# Side-chain substitutions in a minibinder against Rnk

The target is the RNA polymerase-binding protein Rnk from Adhaeribacter.

Target sequence: MNTIYLTEEDYRQLVNLIQTQPKKEDLLPAYIRLRTELKRAKRVPSEAIPPEVVTMNSRVRVLEKKSGSEMEISVVFPHEADFNAGKISVLSPIGMAILGSREGEEVVWTAPYCKFIYRILEVKYQPEAAASLDFH

Starting binder: MDKELKELLKEYSGKIDKKDEKFIIEQYNKIKKLKSKAKSKGERKHAYSKAQLLINFLYAYREKLIFMATKAFILLAKQ

All structures and binding outcomes here are computer predictions, not measurements.

## Binder helix 3 and the target's strands

The first mutant combines K45→R, Y48→F and T70→E. In the template (the best design so far, for now the starting binder), K45 lies against target G68 and S69, Y48 against S67, and helix 4's T70 against Y113. Together the substitutions are predicted to disfavor binding. The model finds no reliable placement for the mutant, and no single change can be blamed.

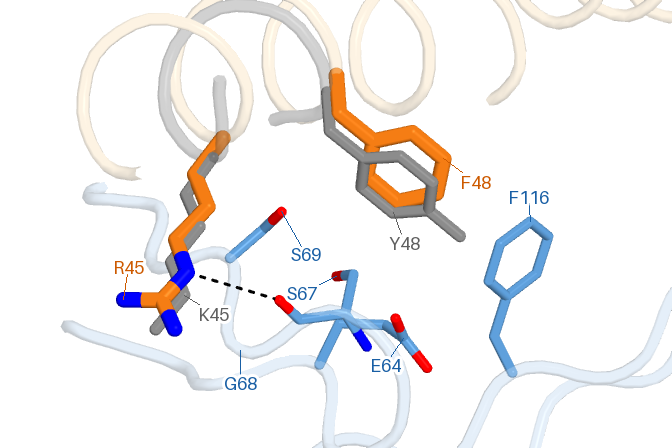
K45→R and Y48→F near target S67, G68 and S69, with old side chains gray, new ones orange and target residues blue. Only one of the repeated predictions is pictured each time, with dashes for its possible hydrogen bonds; some don't hold up in repeat predictions, and the text doesn't count them.

Q52→W replaces a glutamine that sits among target E64, M71, F116 and Y118 and hydrogen-bonds to Y118. Predicted binding deteriorates, and no dependable complex forms. The indole is probably too bulky for such an enclosed spot.

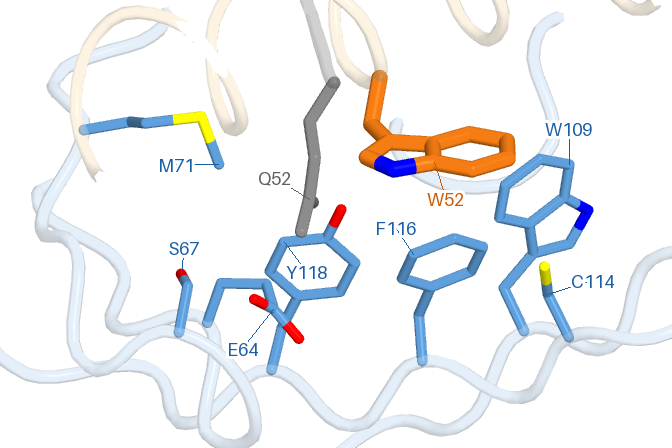
Q52→W with target E64, M71, F116 and Y118.

I55→Y changes a residue resting on target W109. Relative to the template, the modelled interaction is neither stronger nor weaker, so I55 stays. The tyrosine reaches target P93 and F116 instead, and binder N56 and A60 gain packing, but K45 and Q52 lose some and E63 drops its backbone hydrogen bond to target D26. These shifts appear to cancel.

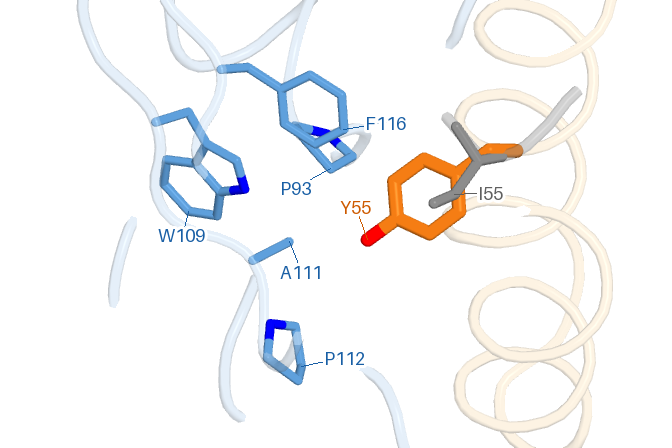
I55→Y with target P93, W109 and F116.

Next come K45→H, I55→L and F73→M, at positions that touch target G68 and S69, W109, and C114 and F116, respectively. If tested, this mutant is expected to come out behind the template. Its binding mode is uncertain; losing the F73 ring from a hydrophobic patch is one possible cause.

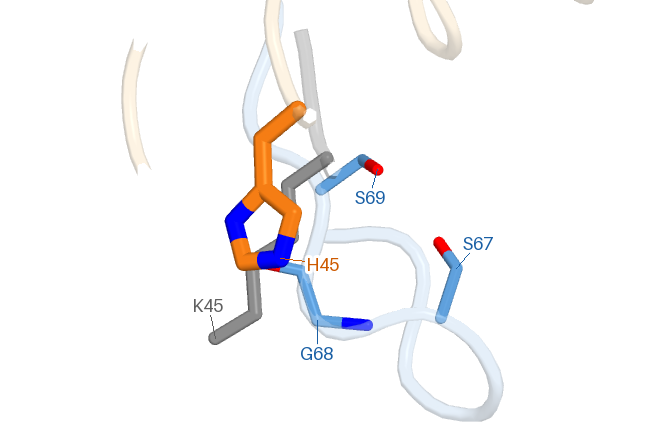
K45→H beside target S67, G68 and S69.

K45→L and F67→R alter the lysine on target G68 and S69 and the helix 4 phenylalanine on P112 and Y113. With both in place, the binder is predicted to hold the target more loosely, with no trustworthy pose. Arginine may be a poor partner for those rings, though the leucine could also be responsible.

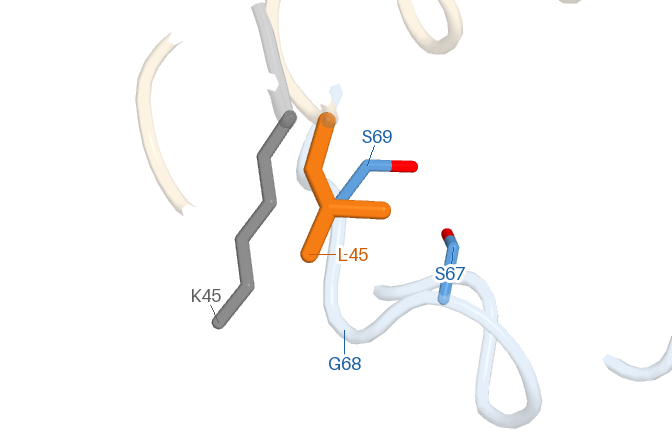
K45→L, overlaid on the template's pose, near target S67, G68 and S69.

Y48→N shrinks the side chain that covers target S67. This mutant is computed to bind less tightly than the template and cannot be placed with confidence. As the only change, it suggests that the tyrosine supplies surface that a short amide cannot.

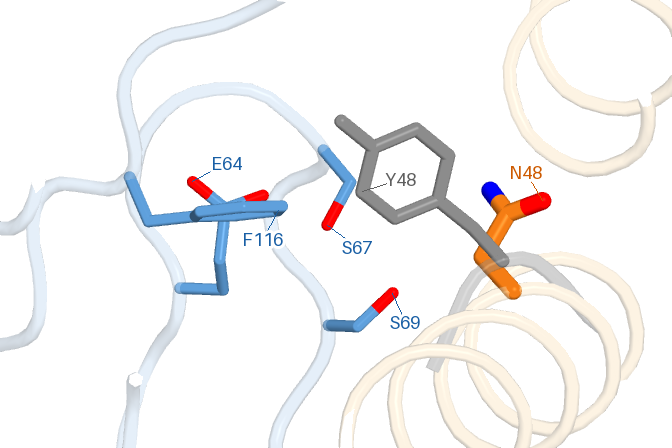
Y48→N with target E64, S67 and S69.

S49→A, Q52→L and A60→G arrive together. S49 only grazes target S69, E70 and M71, Q52 occupies the site bounded by E64, M71, F116 and Y118, and A60 rests on S92. The combination is predicted to favor binding and becomes the template. L52 keeps the packing on E64, M71 and F116, while binder N56 now hydrogen-bonds to target Y118 and K45 makes a backbone hydrogen bond with S69. A49 and G60 make only light contact. Leucine plausibly suits the greasy methionine and phenylalanine without tryptophan's bulk, but its share of the gain is not isolated.

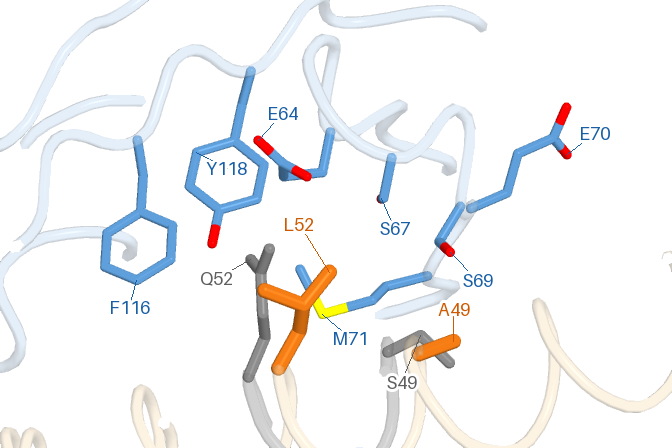
Q52→L and S49→A with target E64, S69, E70, M71, F116 and Y118.

A49→Y and I55→V change the alanine skimming target S69, E70 and M71 and the isoleucine, which in this template leans on F116. Modelled binding deteriorates. Y49 settles on M71 and binder Y48 hydrogen-bonds to target E64, but V55 hardly reaches F116 and K45 loses its bond to S69. The new contacts apparently fail to repay those losses.

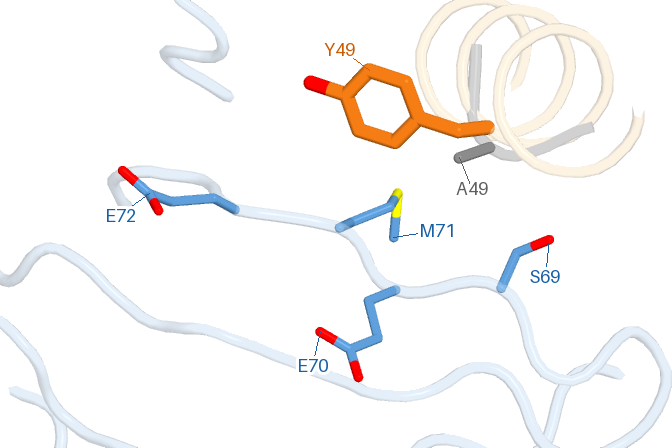
A49→Y with target S69, E70 and M71.

## The patch around target F83

F57→P removes a helix 3 ring that packs against target A81, D82, F83 and I88. Relative to the template, the predicted interaction is far weaker, and no credible pose remains. Proline gives up the aromatic surface and lacks the backbone NH a helix needs, so both packing and local structure probably suffer.

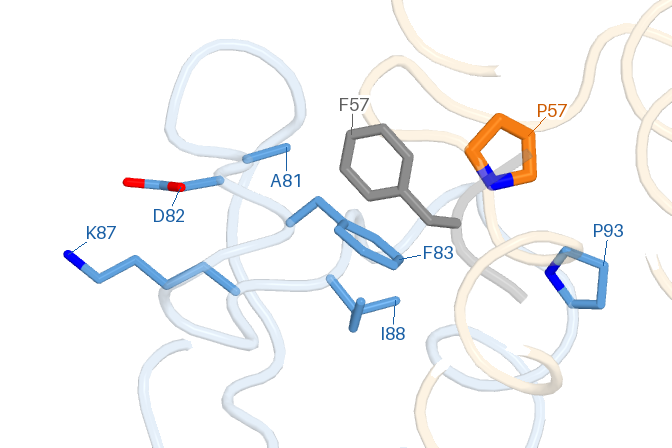
F57→P with target A81, D82, F83 and I88.

F57→Y adds a hydroxyl to that same ring on target A81, D82, F83 and I88. If tested, it should come out ahead, according to the model, and it is carried forward. The contacts are unchanged and no new hydrogen bond appears, so they do not explain the gain. A polar tip may simply suit the edge of this patch near D82.

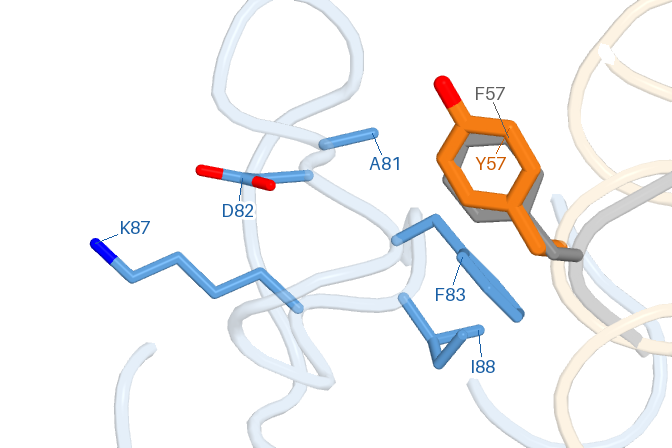
F57→Y with target A81, D82, F83 and I88.

Y57→W enlarges the ring that spans those target residues. With tryptophan, the binder is expected to bind more loosely, so tyrosine stays. W57 keeps F83 and I88 but leaves A81 and D82, and binder L53 loses target G86. New contacts from binder N56 to the target's I94 backbone and from K64 to D26 do not compensate. The site seems shaped for a single six-membered ring.

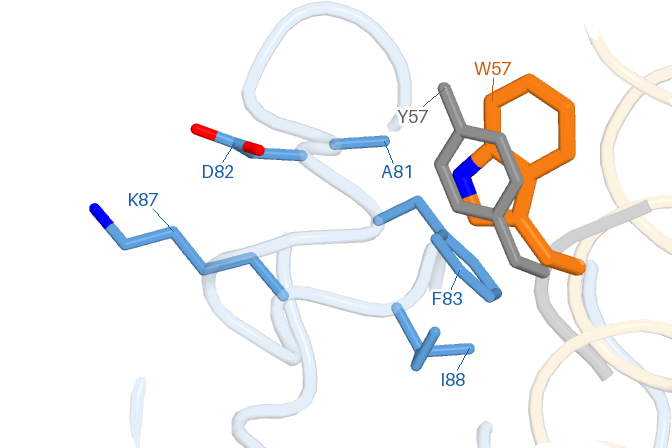
Y57→W with target A81, D82, F83 and I88.

## Binder helix 4 and the target's loops

E63→D and F67→E both fall in helix 4. E63 shares a backbone hydrogen bond with target D26 and touches P29, while F67 lies on P112 and Y113. This mutant is predicted to bind far less tightly than the template, with no convincing complex. A carboxylate is a poor substitute for ring packing, and aspartate may bring its charge closer to the acidic D26; either could matter.

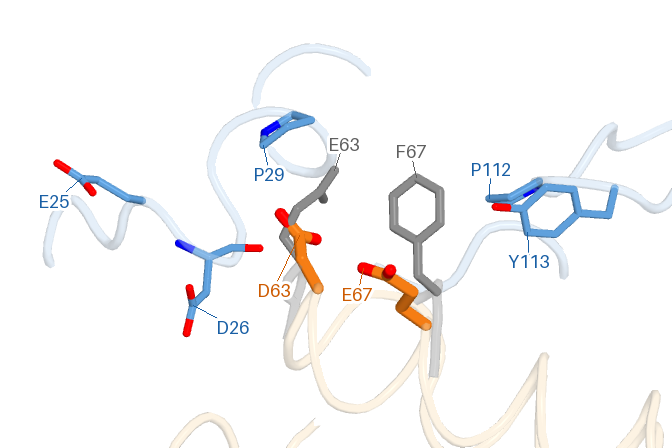
E63→D and F67→E, overlaid on the template's pose, with target D26, P29, P112 and Y113.

L54→H, Y59→H and F67→L replace the binder's contacts with target F83, with P93, W109 and A111, and with P112 and Y113, respectively. The set is computed to strongly disfavor binding, leaving no reliable pose. Polar histidines and a smaller leucine probably erode hydrophobic packing in several places at once.

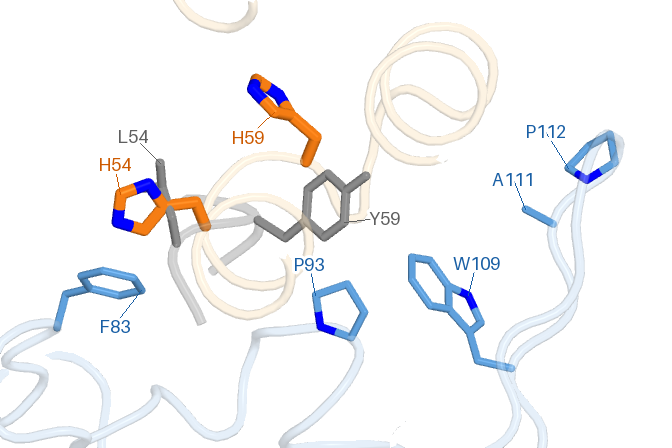
Y59→H and L54→H with target F83, P93, W109 and A111.

The next mutant carries E63→Y, K71→W and I74→M. E63 meets target D26 and P29, K71 brushes Y113, and I74 packs on Y113 and C114. Predicted binding deteriorates. Y63 retains the backbone bond and packs on D26 and P29, but W71 finds no lasting partner and M74 loses C114. Binder I66 also leaves target P112, and N56 trades its Y118 hydrogen bond for one to the I94 backbone. Looser helix 4 packing is a likely contributor.

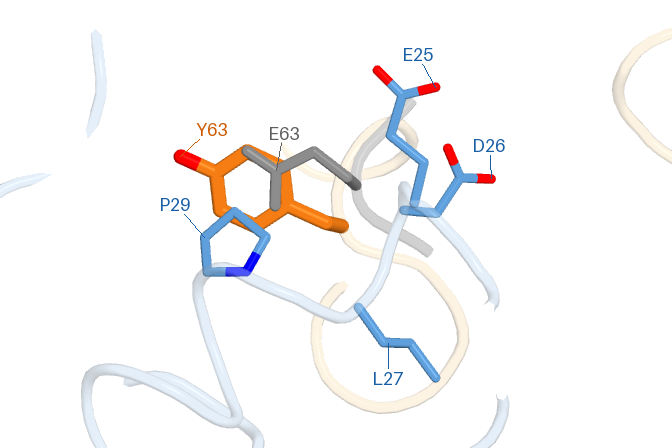
E63→Y with target D26, L27 and P29.

## The helix 3–4 junction and the rim of the interface

Y61→K changes a residue at the end of helix 3 that scarcely touches target L27. Relative to the template, the modelled interaction is stronger, and the lysine is kept. It is just as peripheral, and binder Y57 even loses target I88, so the contacts offer no explanation. Lysine may simply suit a position with so little to pack against.

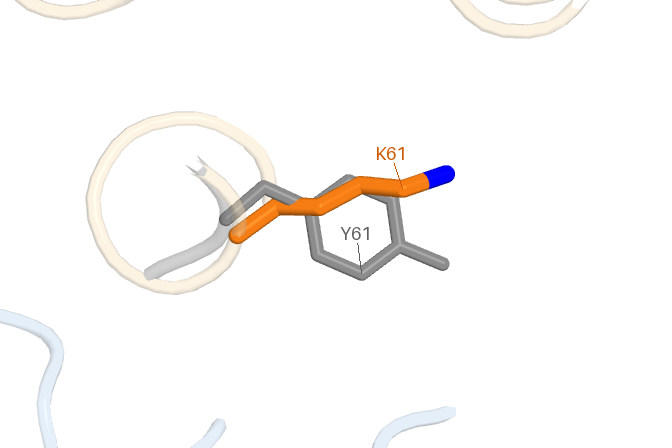
Y61→K, with no target residue near enough to be drawn.

K45→N, Y48→K and I74→L affect both helices. K45 packs on target G68 and S69 and makes a backbone bond with S69, Y48 covers S67 and S69, and I74 contacts Y113 and C114. If tested, this mutant is expected to fall far behind the template. N45 keeps the bond but not the packing, K48 makes only glancing contact, and L74 loses C114, although binder Y59 gains target S92. The thinner coverage fits the earlier result with asparagine at 48, though any of these changes may contribute.

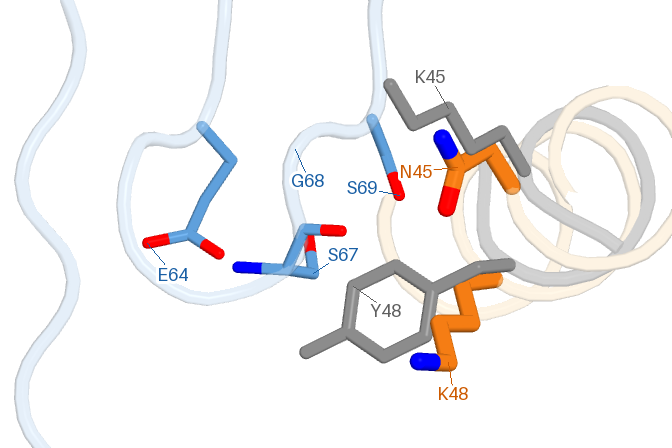
K45→N and Y48→K with target S67, G68 and S69.

R62→S and M68→V change a loop arginine lying against target D26 and a helix 4 methionine with no persistent target contact. With the pair adopted, the binder is predicted to bind more tightly, and this mutant becomes the template. S62 hydrogen-bonds to D26, while V68 still has no steady partner. Binder Y57 regains target I88, and Y59 picks up A111 and P112. In exchange, E63 loses its backbone-to-backbone bond with D26 and a salt bridge to target R33, and T70 leaves Y113. The small serine may let the junction seat better, but an indirect effect of valine cannot be excluded.

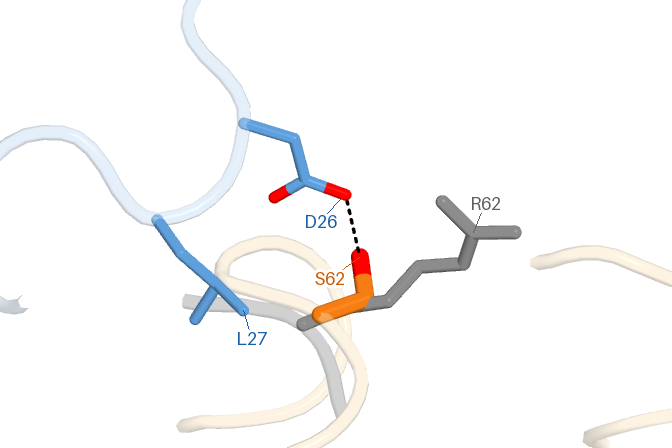
R62→S with target D26 and L27.

## The whole interface

That last mutant is the best overall, with a confidently modelled interface and far better predicted binding than the starting binder. It carries S49→A, Q52→L, F57→Y, A60→G, Y61→K, R62→S and M68→V.

Final binder: MDKELKELLKEYSGKIDKKDEKFIIEQYNKIKKLKSKAKSKGERKHAYAKALLLINYLYGKSEKLIFVATKAFILLAKQ

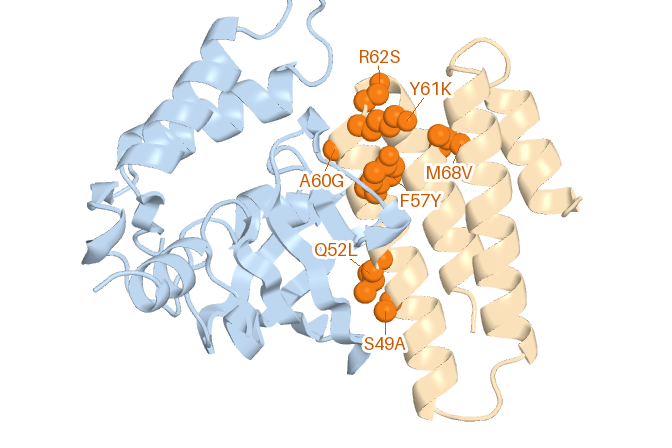
The final complex, with the target pale blue, the binder pale orange and side chains that differ from the start as orange spheres.

The predictions favor an interface carried by helix 3. Binder position 57 wants a six-membered aromatic ring, preferably tyrosine, on target A81, D82, F83 and I88, with binder F23, Q27, L53 and L54 also gathered around F83. Position 52 suits a medium-sized side chain such as leucine against target M71 and F116, with binder N56 hydrogen-bonding to Y118 and the I94 backbone. Tyrosine is favored at 48, over target S67 and S69, and lysine at 61.

Evidence from combined substitutions also supports keeping binder K45 and Y59, serine at 62 beside target D26, and hydrophobic F67, F73 and I74 along the target's P112–F116 stretch. The model argues against tryptophan at 52 or 57, proline at 57 and asparagine at 48 and, less certainly, against a charge at 67 or histidines at 54 and 59.